Pairing a minibinder with the strand edge of dynein light chain

The site on this dynein light chain from Cyclophyllidea posed a mixed chemical problem. An exposed strand, W67 to S72, offered backbone hydrogen bonds. On one side lay a helix bearing the charged K49, R53, R56 and E57, and on the other the aromatic F70, Y75, Y76 and F79. A binder had to pair with the strand while accommodating both flanks.

The target sequence: MKMASRYNRGRHSGKVYDITISIADMSKKMQDFIIEQVVECLNKGWHPKKMCRFIRERCNEKYGPSWDCFVSREYYGSFAYVPRHLIGFELNGLSFLIFKGT

The starting binder, 84 residues long: MQLKAKVVASELKDSKGEKWLEILVEIIGEGIYFSSSFRLSEKEKAKAKARSVIKKVARKLGADSVLVIYEGLFGNEAETLYIN

All structures and effects described here were computed, with none measured by experiment.

The binder's third strand paired with the target's, Y33 bonding to target V71 and S35 to target C69. Its second strand faced the charged helix, and its first helix covered the aromatic flank. Each variant was made from the best design so far and compared with it.

The W20→E/I32→S variant was predicted to lose much of its affinity. Binder W20 had rested against target P65, and I32 against target F70 and S72. With polar replacements, no reliable bound arrangement emerged. Lost nonpolar surface was a plausible cause, though neither mutation was tested alone.

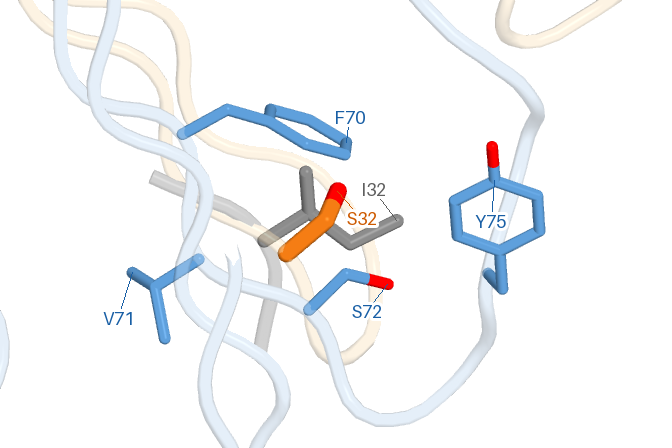
I32→S beside target F70, V71, S72 and Y75, with the old side chain gray, the new one orange and target residues blue. Throughout, dashed lines are the polar contacts of just the one model drawn; the text counts only contacts that most of the models share.

Scoring of W20→Y/L24→M placed its predicted binding above the starting design. On the second strand, Y20 exchanged tryptophan's contact with target P65 for hydrogen bonds to target R56 and E57, while M24 lay against target K49 as leucine had. Binder S37 gained a backbone hydrogen bond to target S66, and binder L12 and E22 drew away from target E57. Tyrosine's hydroxyl, able to both donate and accept hydrogen bonds, plausibly suited the charged helix, but the credit belonged to the pair. Both were carried forward.

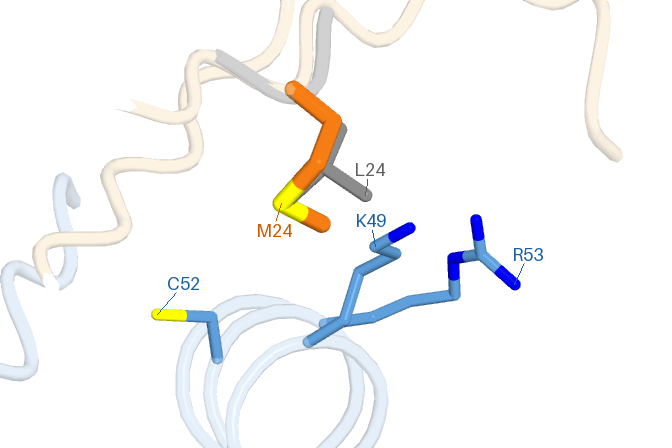
L24→M beside target K49, C52 and R53.

For modelled binding, N76→K was beneficial. This binder loop position had no lasting contact with the target as either residue, so contacts did not explain the gain. The lysine was kept.

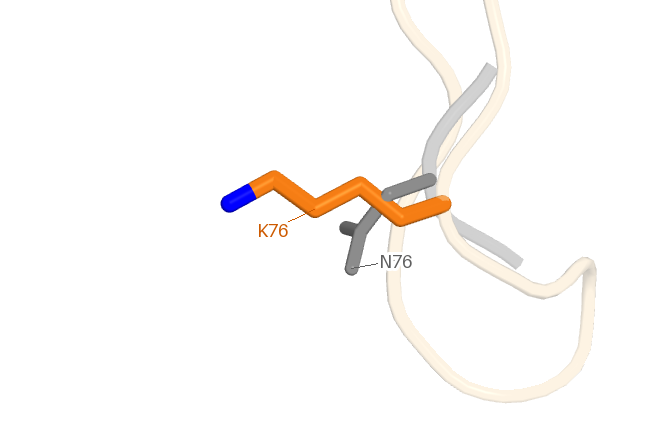
N76→K, with no target residue near enough to draw.

The next mutation was T80→I, and the computed outcome was a decline in binding. Neither side chain, on the binder's fifth strand, consistently touched the target, leaving the cause unclear. Threonine stayed.

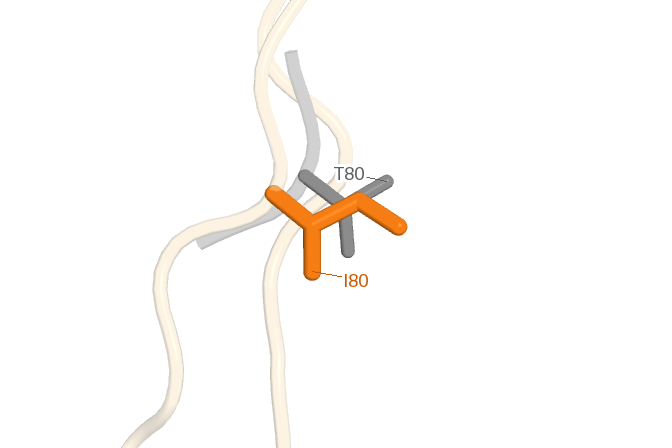
T80→I, with no target residue within drawing range.

The predicted affinity of Y33→W/S36→E sank far below the best design so far. On the pairing strand, binder Y33 had nestled against target H47, P48 and K49, and S36 had hydrogen-bonded to target D68. The variant could not be docked with confidence. Tryptophan may have been too bulky, or glutamate may have been repelled by the aspartate.

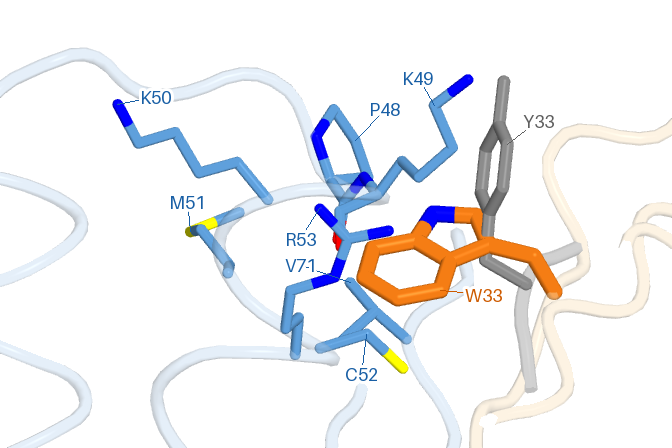
Y33→W overlaid on the earlier design's pose, near target P48, K49, C52 and V71.

The Y33→L/S37→Q variant was expected to lose affinity heavily. Besides removing the binder's tyrosine ring, it lengthened S37, which had touched target R56 and hydrogen-bonded to target N60 and S66. Again no dependable pose appeared. Both replacements of Y33 had fared badly, suggesting a close fit there, but each had come with a serine mutation that could have been responsible.

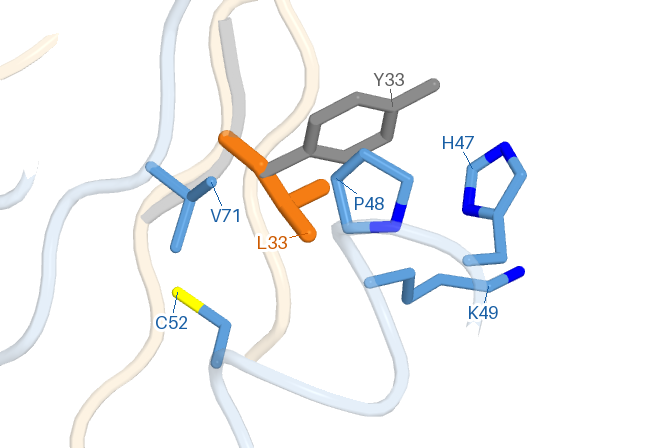
Y33→L superimposed on the earlier design's pose, near target H47, P48, K49 and V71.

Scoring of R51→K put its predicted binding about level with the best design so far. This position on the binder's first helix kept its positive charge and made no persistent target contact either way. Arginine was retained.

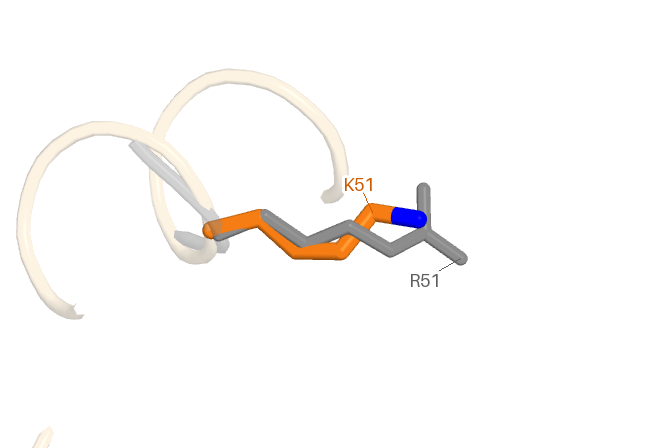
R51→K, with no target residue close enough to show.

For predicted binding, I32→M/K49→E was detrimental. Binder M32 kept isoleucine's contacts with target F70 and S72 and also reached target Y76. On the binder's first helix, however, K49 had formed a salt bridge with target D68, and E49 put like charges together. Binder V53 shifted from target F70 to F79, and binder F34 picked up target F99. Charge repulsion was the likeliest explanation, though it was not isolated, and the pair was dropped.

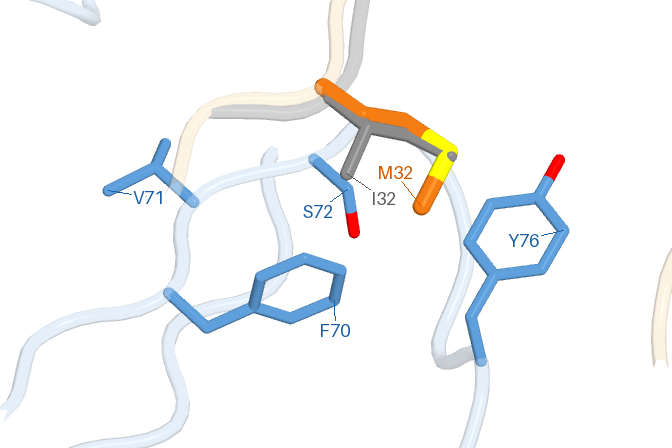
I32→M beside target F70, V71, S72 and Y76.

With F34→M/K60→W, the computed outcome was essentially no change in binding. Binder M34 still covered target F70 but lost phenylalanine's contact with target D68. In the binder's helix, K60 had leaned on target Y75 and Y76, and W60 touched only Y76. Both replacements offered nonpolar surface to aromatic rings, which may have been enough. Neither was adopted.

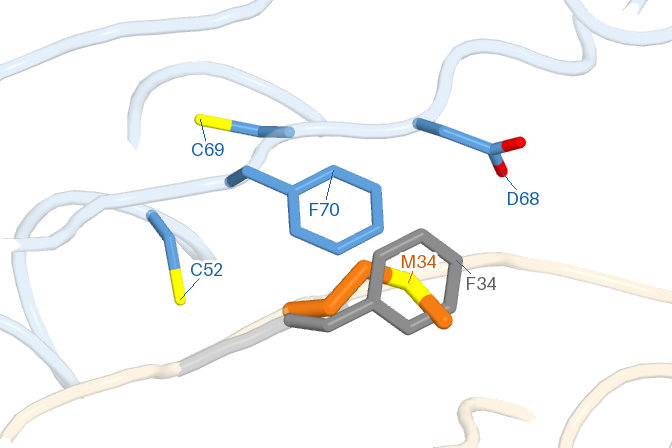
F34→M beside target C52, D68, C69 and F70.

The modelled affinity of E22→V fell far below the best design so far. From the second strand, binder E22 had formed salt bridges with both target R53 and R56, whereas valine merely lay against R56. Binder Y20 also lost its hydrogen bonds to target R56 and E57, and binder S35 its contact with target C52. This single mutation suggested that the carboxylate both balanced the arginines and held neighboring contacts in place.

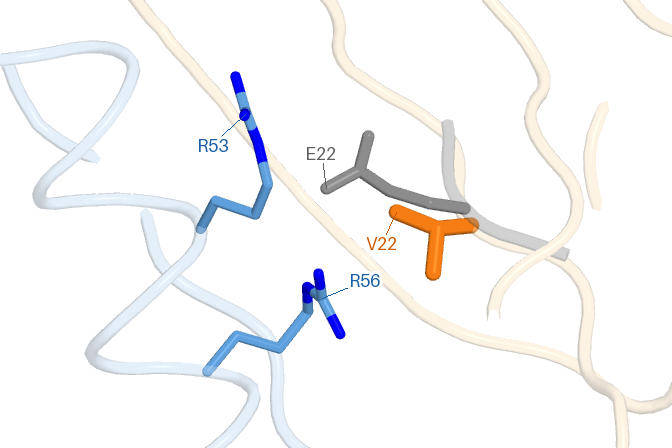
E22→V beside target R53 and R56.

The K56→R/V57→I variant was predicted to keep about the same affinity. In the binder's helix, arginine reproduced lysine's hydrogen bond to the backbone of target S78 and its packing against target F79. Binder V57 had touched target Y75, and isoleucine touched target F70 instead. Both mutations preserved side-chain character, and neither was carried forward.

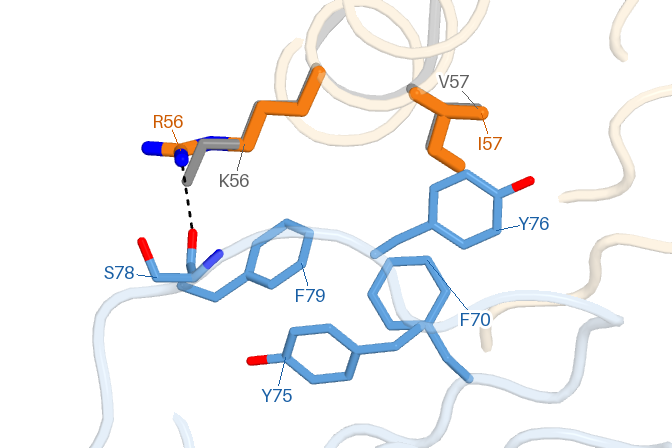
K56→R/V57→I beside target F70, Y75, Y76, S78 and F79.

Scoring of E22→W/G31→Y placed its expected binding far below the best design so far. Binder E22 again gave up its charge, while G31, which had only grazed target V71, S72 and R73, acquired a large ring. No trustworthy complex was obtained. The valine result suggested that losing the salt bridges could account for much of this, so the effect of tyrosine remained uncertain.

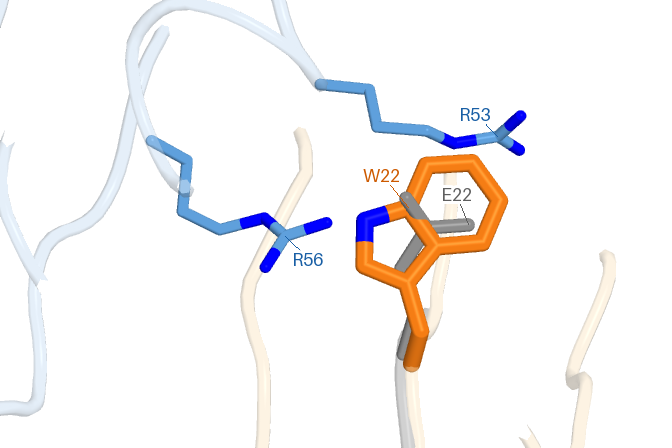
E22→W laid over the earlier design's pose, near target R53 and R56.

For computed binding, M24→F/K60→N was unfavorable. Binder M24 had lain against target K49 and R53, and phenylalanine met target P48 and K49 instead. Binder N60 left the target's two tyrosines and just brushed target G77. Binder Y20 lost its hydrogen bond to target R56, and binder E22 and Y33 lost packing on target R53 and K49, respectively. The rigid ring may have disturbed its neighbors, or asparagine may have lacked the reach of lysine and tryptophan. Both were discarded.

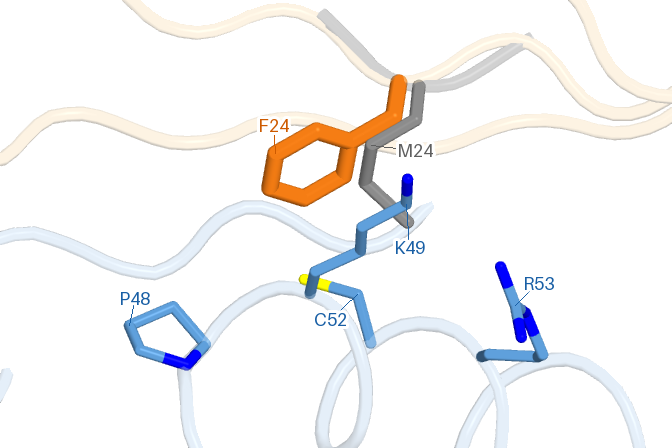
M24→F beside target P48, K49, C52 and R53.

The mutation K56→H brought no clear change in predicted binding. Binder H56 still packed against target F79 but lacked lysine's hydrogen bond to the backbone of target S78. That bond therefore seemed dispensable, with F79 contact the feature shared by lysine, arginine and histidine. Lysine remained.

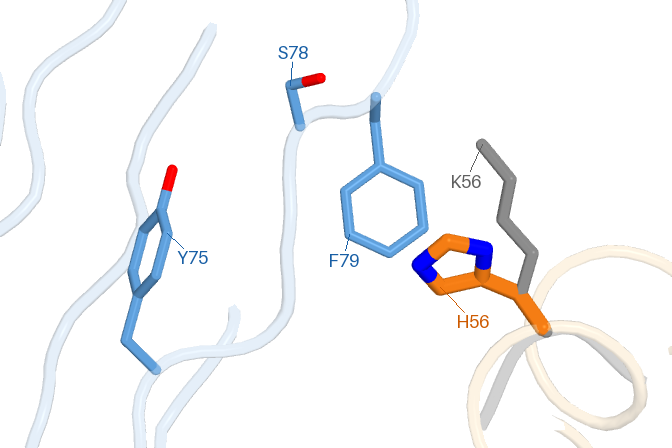
K56→H beside target Y75, S78 and F79.

The expected affinity of E22→K/F34→E dropped far below the best design so far. The binder's salt-bridging glutamate became a positive charge facing target R53 and R56, and its ring on target D68 and F70 became a negative charge. No credible pose resulted. Repulsion was plausible at both positions.

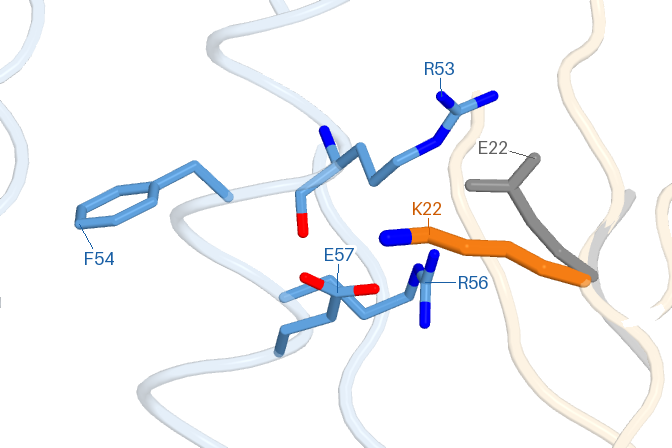
E22→K placed on the earlier design's pose, near target R53, F54, R56 and E57.

The V57→T variant was predicted to lose affinity. Binder V57 had packed against target Y75, whereas threonine made only glancing contact with target F70. The two side chains are nearly the same shape, so trading a methyl for a hydroxyl probably caused the loss. The tolerance of isoleucine likewise pointed to a nonpolar preference, and valine stayed.

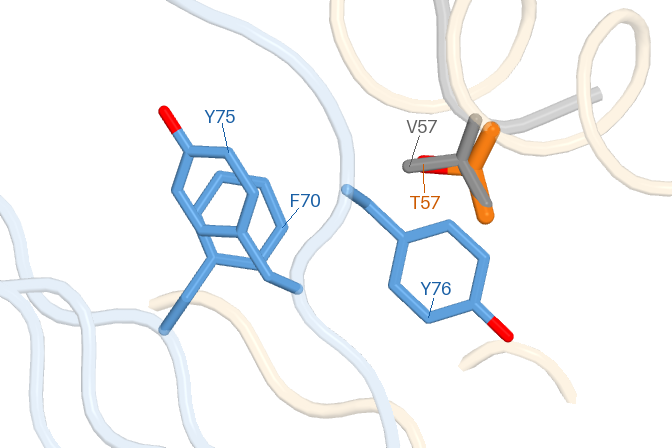
V57→T beside target F70, Y75 and Y76.

Scoring of F34→Y left its predicted binding roughly level with the best design so far. Binder Y34 kept the ring's contacts with target D68 and F70 and added a hydrogen bond to D68, while binder E22 lost packing on target R53. A new hydrogen bond need not help, since its partners must give up bonds to water. Phenylalanine was kept.

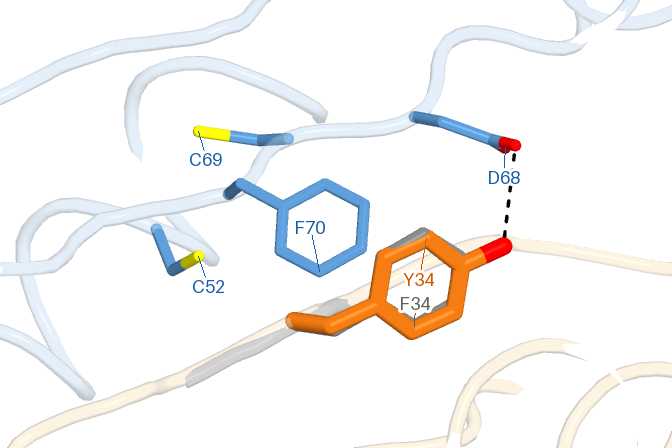
F34→Y beside target C52, D68, C69 and F70.

For modelled binding, V25→I/I69→T was beneficial. These positions, on the binder's second and fourth strands, had no sustained target contact before or after, so the interface offered no explanation. Both mutations were carried forward.

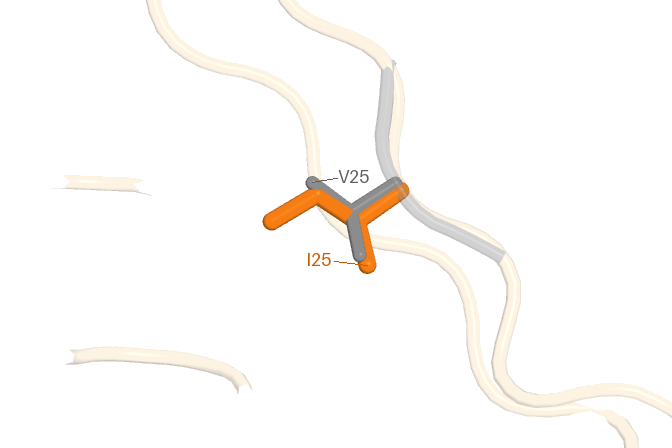
V25→I, with no target residue near enough to appear.

That variant was the overall best. It carried W20→Y/L24→M/V25→I/I69→T/N76→K, had a confidently modelled interface, and was predicted to bind far better than the starting design.

The final sequence: MQLKAKVVASELKDSKGEKYLEIMIEIIGEGIYFSSSFRLSEKEKAKAKARSVIKKVARKLGADSVLVTYEGLFGKEAETLYIN

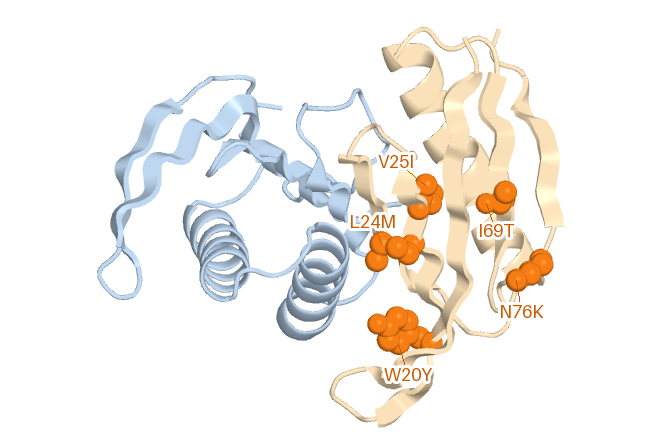
The final complex, with the target pale blue, the binder pale orange and side chains differing from the start as orange spheres.

The predictions favored a binder strand paired with target C69 and V71, with tyrosine at binder position 33 and small serines at 35 to 37 left in place. Against the charged helix, the clearest preference was for glutamate at binder 22, bridging target R53 and R56, supported by the combination of Y20 and M24. Target D68 appeared to suit the binder's K49 and S36. The aromatic flank favored nonpolar surface from binder I32, an aromatic residue or methionine at 34, valine or isoleucine at 57, and a long or large side chain at 60, while position 56 accepted several residues that reached target F79.

The predictions argued against removing or reversing the charge at binder 22 and against a polar residue at 57. Less directly, they discouraged acids near target D68 and replacement of binder Y33. They also favored K76, T80 and the I25/T69 pair in the binder, for reasons that target contacts did not reveal.